# Mutating a nanobody against a putative phosphoglycerate mutase

The target is a putative phosphoglycerate mutase from Pseudomonadota.

Target sequence: MTTPARTFYGLRHGATDWNREGRFQGRTDNPLNEDGLRQAHEAVDMLRGAGISRIVASPLARAARTAEIIAAAISVPLAIDDGIIEFDFGSFEGLPVRDLMIKHGVKSATGLVSILPADGESWDAMTKRSLACVSAWLDRHPGDDLLFVCHDAVMQGMANALCGSYFKNSHGTPFRYVREQAQWRVEQVVTSDRYSPSPPAT

Starting nanobody sequence: QVQLVESGGGLVQPGGSLRLSCAASGFTFSDYFMTWVRQAPGKGPEWIAVIGVEGIKFRTDSTKGRFTISRDNAKNTLYLQMTSLKPEDTALYYCAKFGIRGLRRPYRGPGTQVTVSS

Structure prediction before any mutation:
């Protein structure tokens, strides 16, 4: 059970067409759509003051492209690591999430994990590989503030393992996994407001 | 349909140079990171270098900086410039779309043989 040694940042990739359509998207390698590209550029503004010195991204196109946009804009090294690739949804890939939740009587994302097909990946296995990846990068770069550009399931798995809870994880919205002593919390990265963006609905 | 076609391989003496090319079609080349992978006889595949859409390059230590990946998005073409070639570089070289599925057809080409022999 690997626990990261210190605070790190996570970012869900920008949107794809399957995100807009509400489809299960794991290992299917969809590119960012127009909204996703805009969200990646907006994430740059949110991250400028955070002191990020290194970025690690999932190899999937949507995450790698989001990370490339940010790394170029803030002039930091970018690496790719399979350890933070999205959950393998198996036979659920491409299926409408809402329809399957209704069909199986599932009311929440937590309940969704219980109905995932055996031909994919286990939630525990994804969580373990994700935390191992993050921990290894933090240990190799002790002076760096690291951003991991990855996926909703990966970020939720880590949050549940470290903090005991899930959180609302919007595309292109950066979060900090804050370690204080032996305790963890996940918080949205707050930046100086040079725009007047719409406030969060919830 | 996705197609990747490699060219530019051949027989070369130690210390020589080659430039491999890969023509891509059937997908939006400019949306994807691309990679070169090699496979020597009796060995597993070994990815060598990756290039991002904006040209950020990633390499493994196995080539010790002798190989340079590049791309031309306008021509849907990926390149590998190889220099200071050694006998251990003898392998079948594949072009692939980067990702977990990059070593499987149709997301990789048939490859081009590089043979380094005196």
């Amino acid at each position: 059970m690997t626990t990261p040694a210190r605070t790190f940042y996570g970012l869900r990739h920008g949107a794809t067409d399957w995100n807009r359509e509400g489809r299960f998207q794991g290992r299917t390698d969809n590119p960012l759509n127009e909204d996703g590209l805009r969200q990646a550029h907006e994430a740059v503004d949110m991250l400028r003051g955070a002191g990020i010195s290194r970025i690690v991204a999932s190899p999937l196109a949507r995450a790698a492209r989001t990370a490339e946009i940010i790394a170029a804009a803030i002039s930091v090294p970018l690496a790719i690591d399979d350890g933070i690739i999205e959950f393998d949804f198996g036979s659920f890939e491409g299926l409408p999430v809402r329809d399957l939740m209704i069909k199986h009587g599932v009311k929440s994302a937590t309940g969704l994990v219980s109905i995932l097909p055996a031909d994919g990946e286990s939630w525990d296995a994804m969580t373990k590989r994700s935390l191992a990846c993050v921990s290894a990068w933090l240990d190799r770069h002790p002076g760096d503030d690291l951003l991991f550009v990855c996926h909703d399931a990966v970020m939720q798995g880590m949050a549940n393992a470290l903090c005991g809870s899930y959180f609302k994880n919007s595309h292109g919205t950066p979060f900090r996994y804050v370690r204080e002593q032996a305790q963890w919390r996940v918080e949205q990265v707050v930046t100086s407001d040079r725009y007047s963006p719409s406030p969060p609905a919830t | 349909q996705v197609q990747l076609v490699e060219s530019g391989g051949g027989l070369v003496q130690p210390g020589g140079s080659l430039r491999l090319s890969c023509a891509a079609s059937g997908f939006t080349f400019s949306d994807y990171f691309m990679t070169w992978v090699r496979q020597a006889p009796g060995k597993g595949p070994e990815w060598i270098a990756v290039i991002g859409v904006e040209g950020i390059k990633f390499r493994t230590d196995s080539t010790k900086g002798r190989f340079t990946i590049s791309r031309d998005n306008a021509k849907n073409t990926l390149y590998l410039q190889m220099t200071s070639l050694k006998p251990e570089d003898t392998a079948l070289y594949y072009c692939a779309k980067f990702g977990i599925r990059g070593l499987r057809r149709p997301y990789r080409g048939p490859g081009t043989q590089v043979t380094v022999s005196s």

Every structure and outcome here reflects how a prediction model sees the interface, and none is a laboratory measurement.

## Tyr32 to Glu and Glu54 to Gln

The first mutant changes the binder's Tyr32 to Glu in CDR1 and Glu54 to Gln in CDR2, numbering sequentially along each chain. The starting design has no reliable placement on the target, so the old contacts are unknown. What's the likely effect of these mutations?

Likely a loss in binding. A negative charge moves between loops and an aromatic ring disappears, but the mutant's placement is also uncertain, so contacts cannot explain the loss. The starting design remains the running best.

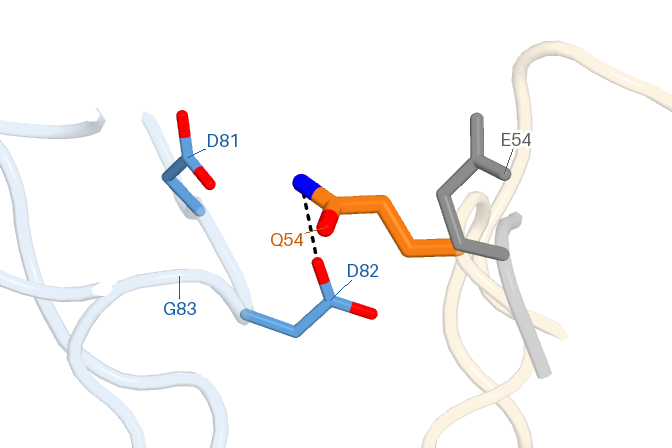
Glu54 to Gln near target Asp81, Asp82 and Gly83, with the old binder overlaid on the new pose, the old side chain gray, the new one orange and target residues blue. Only one of the repeated predictions is pictured each time, with dashes for its possible hydrogen bonds; the description keeps to bonds found in a majority of the models.

## Phe33 to Trp and Ile100 to Asp

Changing the binder's Phe33 to Trp enlarges a CDR1 ring, and Ile100 to Asp puts a charge in CDR3. Neither old residue has known partners. Would you expect the binder to attach better than before?

No, it is predicted to attach less well. The model still finds no convincing arrangement, which leaves the cause open. Both mutations are dropped.

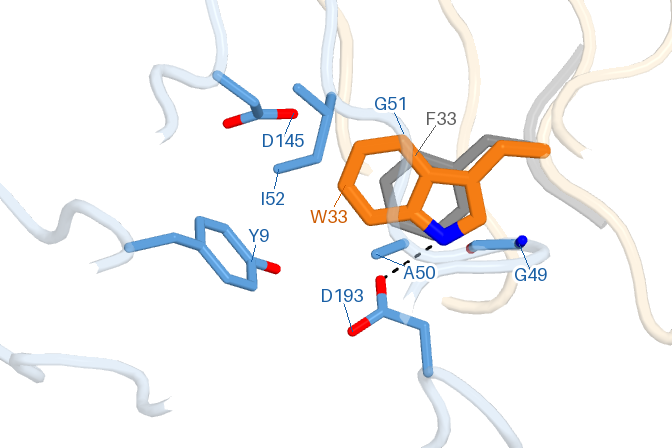
Phe33 to Trp, with the old binder overlaid on the new pose, near target residues including Tyr9, Ile52, Asp145 and Asp193.

## Asp31 to Gly and Gly52 to Val

Asp31 to Gly removes a side chain from the binder's CDR1, while Gly52 to Val adds a branched one to CDR2. Is this pair likely to harm binding?

Yes, it is likely harmful. Exchanging glycines can alter how loops bend, but there is no trustworthy complex to check that idea against. The running best is unchanged.

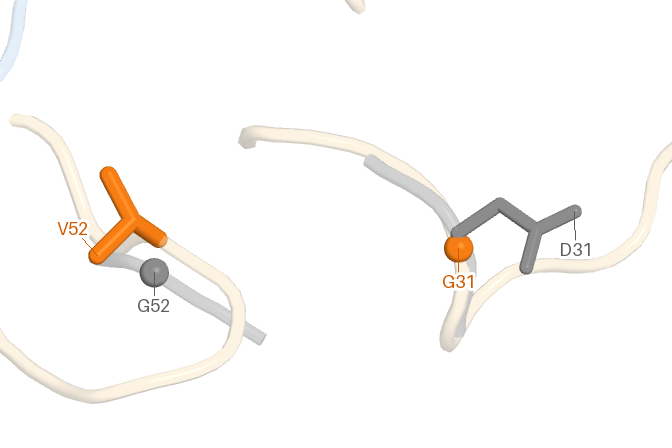
Asp31 to Gly and Gly52 to Val, with the old binder overlaid on the new pose and no target residue near enough to draw.

## Gly52 to Arg and Ile56 to His

Gly52 to Arg and Ile56 to His both make the binder's CDR2 more polar. With these mutations, is predicted binding tightened or loosened?

Loosened, by the look of the prediction. Where the binder sits remains unresolved, so no particular contact can be blamed, and the starting design stays.

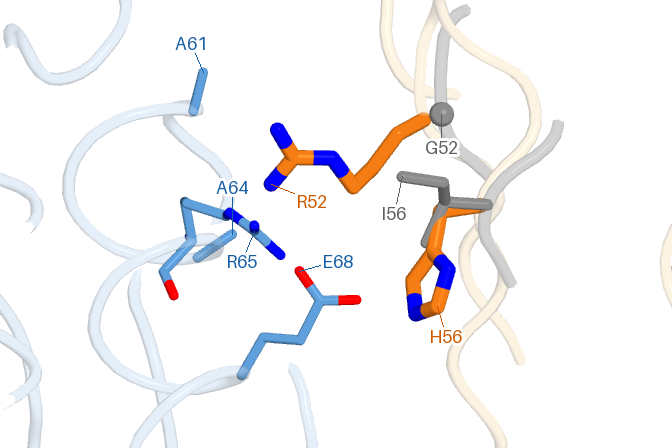
Gly52 to Arg and Ile56 to His, with the old binder overlaid on the new pose, near target Ala61, Ala64, Arg65 and Glu68.

## Ile56 to Leu and Ile100 to Tyr

Ile56 to Leu shifts a side-chain branch in the binder's CDR2, and Ile100 to Tyr adds an aromatic ring to CDR3. In the computational model, does this tighten or loosen the complex?

It tightens the modelled complex greatly, and the binder now takes a well-defined position. Its Leu56 rests against target Glu68 and Leu78, with a hydrogen bond from its backbone to Glu68. Its Tyr100 lies against target Asp82 and Ile85.

Leucine plausibly suits the nonpolar Leu78, while tyrosine offers Ile85 a broad face and tolerates a polar neighbor. Neither mutation can take the credit alone. This mutant becomes the running best.

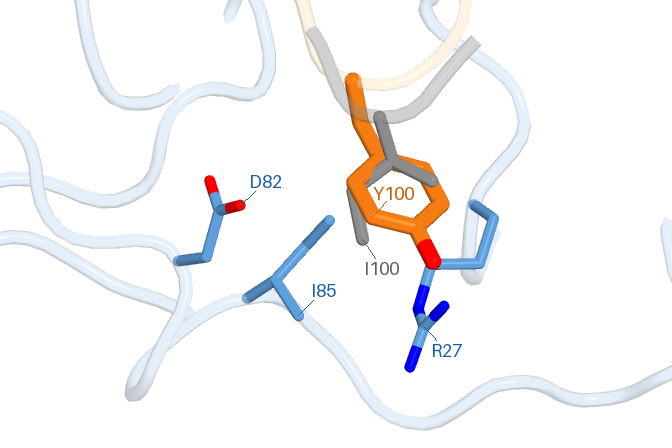
Ile100 to Tyr beside target Arg27, Asp82 and Ile85.

## Gly52 to Glu and Tyr100 to Asn

In the running best, binder Gly52 just grazes target Glu68, and binder Tyr100 meets target Asp82 and Ile85. What's the likely effect of Gly52 to Glu with Tyr100 to Asn?

Likely a large loss in binding. The binder no longer settles in a definite place. Crowding or charge repulsion near Glu68 could be responsible, as could losing the ring at position 100. Neither mutation is kept.

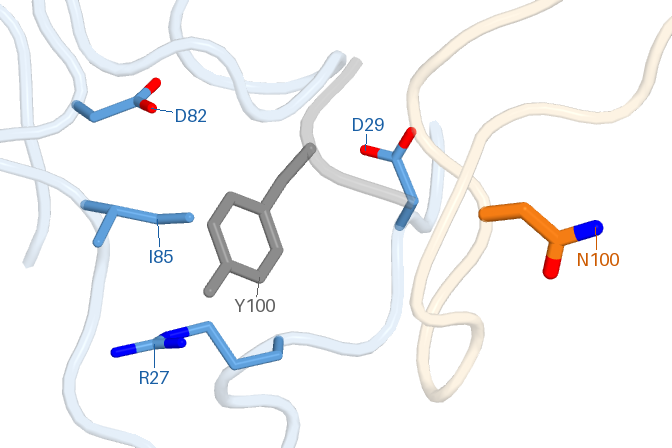
Tyr100 to Asn, with the mutant overlaid on the earlier pose, beside target Arg27, Asp29, Asp82 and Ile85.

## Tyr32 to Ser and Val53 to Gln

Binder Tyr32 leans on target Pro31 and Ala61. Binder Val53, in CDR2, touches target Arg65 and hydrogen-bonds through its backbone to Glu68. After Tyr32 to Ser and Val53 to Gln, would you expect better attachment?

No, predicted attachment is far weaker, and the placement becomes unreliable. Serine probably cannot cover the surface that the ring did, and glutamine may fit less snugly than compact valine. Either could account for the result, and the running best stands.

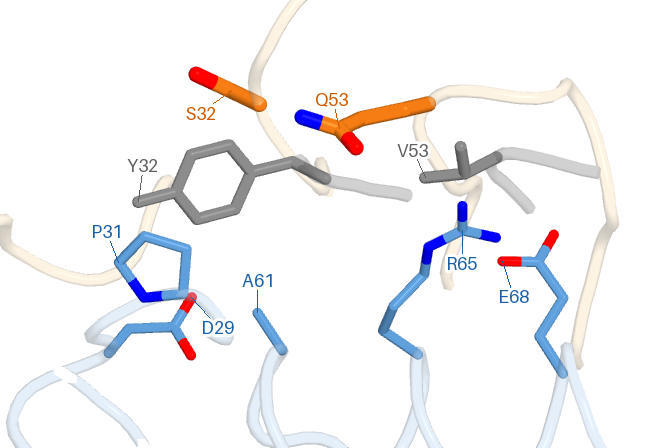
Val53 to Gln and Tyr32 to Ser with target Asp29, Pro31, Ala61, Arg65 and Glu68.

## Phe33 to Ile and Arg101 to Asn

Binder Phe33 sits against Ala64 and Glu68 on a target helix, while Arg101 in the binder's CDR3 has no consistent partner. Are Phe33 to Ile and Arg101 to Asn likely to harm binding?

Yes, they are likely very harmful, and no dependable complex emerges. The small Ala64 may leave room that a flat ring fills better than isoleucine, though a contribution from Arg101 cannot be excluded. Both old residues stay.

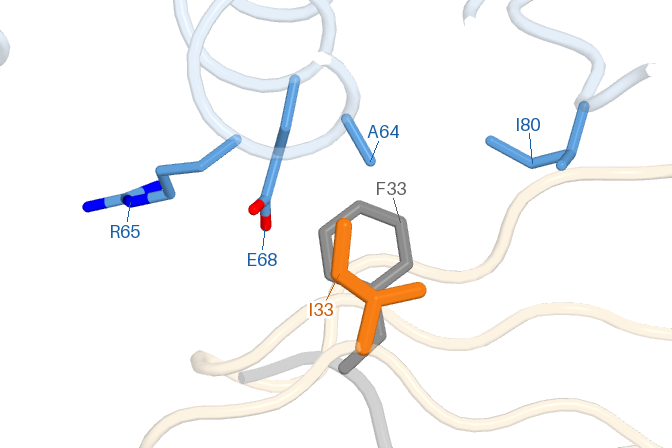
Phe33 to Ile with target Ala64, Arg65, Glu68 and Ile80.

## Gly52 to Asn and Phe98 to Met

Binder Gly52 brushes target Glu68, and Phe98 in the binder's CDR3 covers the target's nonpolar Pro59 and Ile80. With Gly52 to Asn and Phe98 to Met, is binding expected to tighten or loosen?

It loosens sharply in the prediction, with no clear docking position left. Flexible methionine may replace a rigid ring poorly. Alternatively, position 52 may have no room for a side chain: Val, Arg, Glu and Asn there all appear in losing mutants, though never alone. This pair is discarded.

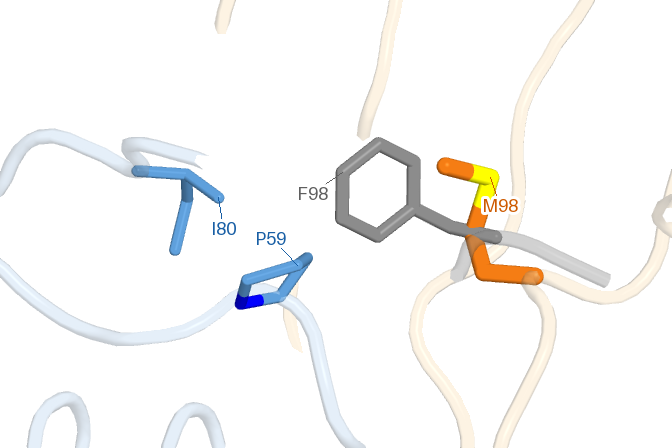
Phe98 to Met, with the mutant overlaid on the earlier pose, beside target Pro59 and Ile80.

## Val53 to Lys and Arg101 to Gly

Binder Val53 contacts target Arg65 and Glu68, whereas binder Arg101 makes no lasting contact. In the model, do Val53 to Lys and Arg101 to Gly tighten or loosen the complex?

They loosen the modelled complex greatly, leaving its geometry uncertain. Lysine would bring a positive charge near Arg65, but neutral glutamine also features in a large loss, so losing valine's compact shape is the simpler guess. Glycine might also make CDR3 too mobile. The running best holds.

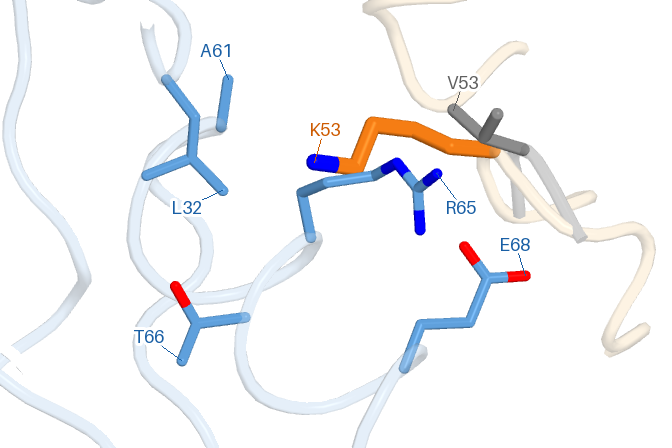
Val53 to Lys, with the mutant overlaid on the earlier pose, near target residues including Ala61, Arg65 and Glu68.

## Leu56 to Tyr and Tyr100 to Val

Binder Leu56 meets target Glu68 and Leu78, and binder Tyr100 meets target Asp82 and Ile85. What's the likely effect of Leu56 to Tyr with Tyr100 to Val?

Likely a large loss in binding. Tyr56 keeps the leucine's contacts and adds a hydrogen bond to the backbone of Leu78, but Val100 leaves its predecessor's partners and touches target Asp29. The missing ring at position 100 seems the likelier cause, and the extra hydrogen bond does not rescue the pair. Neither mutation carries forward.

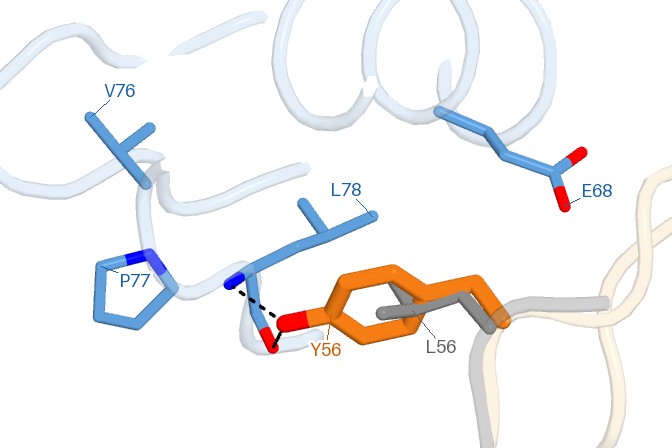
Leu56 to Tyr with target Glu68, Val76, Pro77 and Leu78.

## Glu54 to His

Binder Glu54 lies against target Arg65 and Glu68, forming a salt bridge with the first and a hydrogen bond from its backbone to the second. After Glu54 to His alone, would you expect the binder to attach better?

No, it is predicted to attach far less well, and the model can no longer place it with confidence. Losing the salt bridge is a tempting explanation, but one substitution cannot separate that from a poor fit of histidine's polar ring. The running best is unchanged.

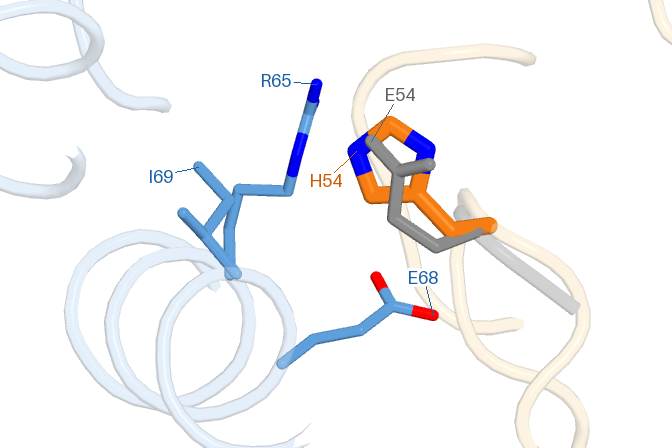
Glu54 to His beside target Arg65, Glu68 and Ile69.

## Asp31 to Met and Tyr100 to Trp

Binder Asp31 touches target Pro31, and binder Tyr100 rests on target Asp82 and Ile85. Are Asp31 to Met and Tyr100 to Trp likely to harm binding?

Yes, they are likely harmful. Met31 still touches Pro31, and Trp100 keeps both partners while also reaching target Arg27 and Pro59. However, binder Gly55 loses the hydrogen bond from its backbone to target Glu68. The larger ring may shift the binder at CDR2's expense, although Met31 could also be responsible. Both mutations are dropped.

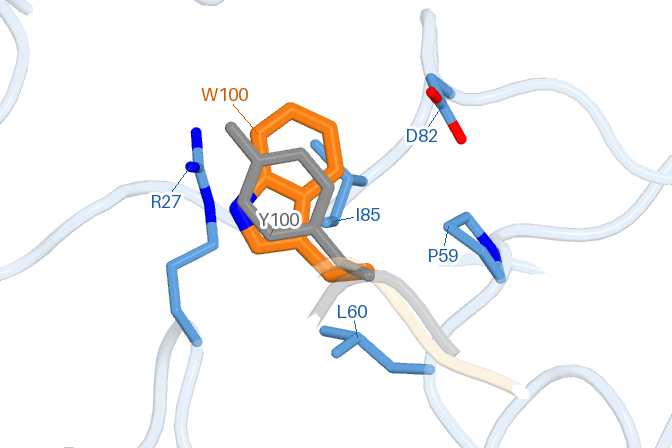
Tyr100 to Trp with target Arg27, Pro59, Leu60, Asp82 and Ile85.

## Glu54 to Leu

This mutant returns to binder Glu54, with its salt bridge to target Arg65 and its contacts with Glu68. With Glu54 to Leu, is predicted binding tightened or loosened?

Tightened, by the look of the model. Leu54 gives up Arg65, keeps the packing and backbone hydrogen bond with Glu68, and reaches target Ile69. Binder Tyr100 also gains contact with target Pro59.

The salt bridge is therefore dispensable in the model, suggesting that histidine's problem is its shape or polarity. Leucine may help by offering nonpolar surface to the helix and removing a negative charge beside Glu68. It joins Leu56 and Tyr100 in the running best.

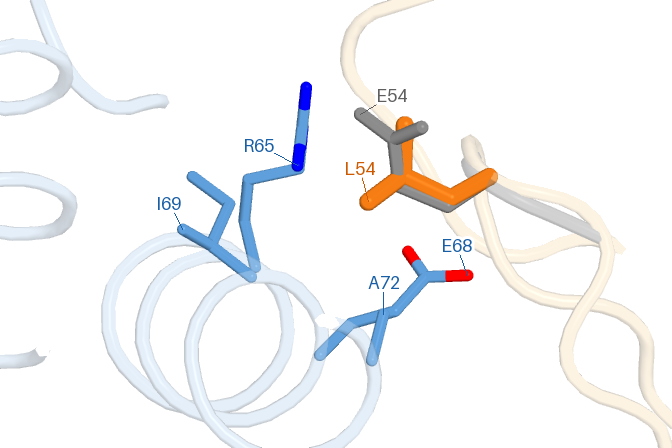
Glu54 to Leu beside target Arg65, Glu68, Ile69 and Ala72.

## Gly55 to Tyr and Lys57 to Ile

In the binder's CDR2, Gly55 hydrogen-bonds through its backbone to target Glu68, and Lys57 has no regular partner. In the model, do Gly55 to Tyr and Lys57 to Ile tighten or loosen the complex?

They tighten the modelled complex. Tyr55 preserves the hydrogen bond and lies against target Glu68 and Ala72, while Ile57 meets target Leu78. In exchange, binder Leu54 leaves target Ile69, and binder Leu56 loses both its packing and its hydrogen bond with Glu68. The new packing probably outweighs these losses, though each mutation's share is unknown. Both are kept.

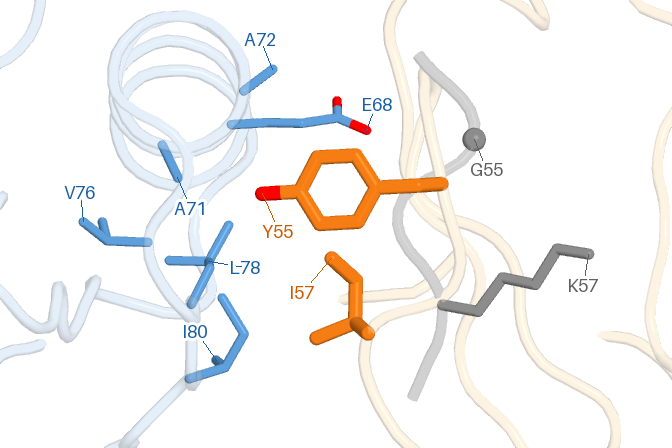
Gly55 to Tyr and Lys57 to Ile near target residues including Glu68, Ala71, Ala72 and Leu78.

## The resulting design and what the predictions favor

The overall best design carries Glu54 to Leu, Gly55 to Tyr, Ile56 to Leu, Lys57 to Ile and Ile100 to Tyr. Its interface is confidently modelled, and its predicted binding is far better than that of the starting design.

Final sequence: QVQLVESGGGLVQPGGSLRLSCAASGFTFSDYFMTWVRQAPGKGPEWIAVIGVLYLIFRTDSTKGRFTISRDNAKNTLYLQMTSLKPEDTALYYCAKFGYRGLRRPYRGPGTQVTVSS

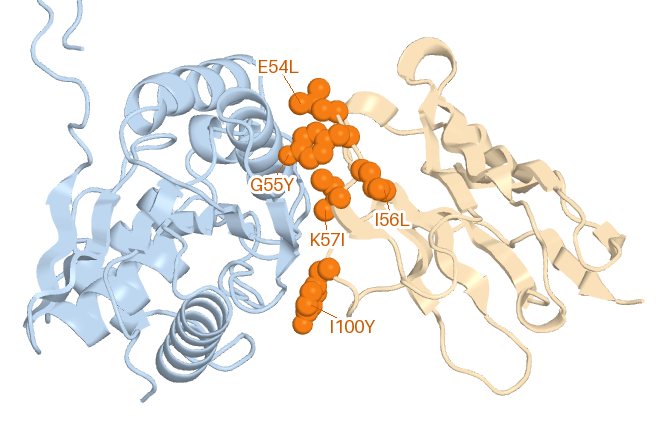
The whole final complex, with the target pale blue, the binder pale orange and side chains that differ from the start as orange spheres.

The predictions favor a CDR2 that hydrogen-bonds to target Glu68 through the backbone of positions 53, 54 and 55, with largely nonpolar side chains around it. That means compact Val53 against target Arg65, Leu54 against Glu68, Tyr55 reaching Ala72 and Ile57 on Leu78. Binder Leu56 belongs to the pair that first yields a defined complex, but is not among the final contacts.

In the other loops, they favor aromatic rings. Binder Tyr32 covers target Pro31 and Ala61 and hydrogen-bonds to the backbone of Asp29, with binder Asp31 also touching Pro31. Binder Phe33 meets target Ala64 and Glu68, Phe98 meets target Pro59 and Ile80, and Tyr100 meets target Asp82 and Ile85. Binder Arg101, unpaired earlier, forms a salt bridge with Asp82 in the final model.

The predictions argue most directly against histidine at binder position 54. With less certainty, because those mutations come in pairs, they also disfavor a side chain at 52, long polar residues at 53, replacing Arg101, and exchanging the aromatic residues at 32, 33, 98 or 100 for nonaromatic ones. At position 100, they lean toward tyrosine over the larger tryptophan.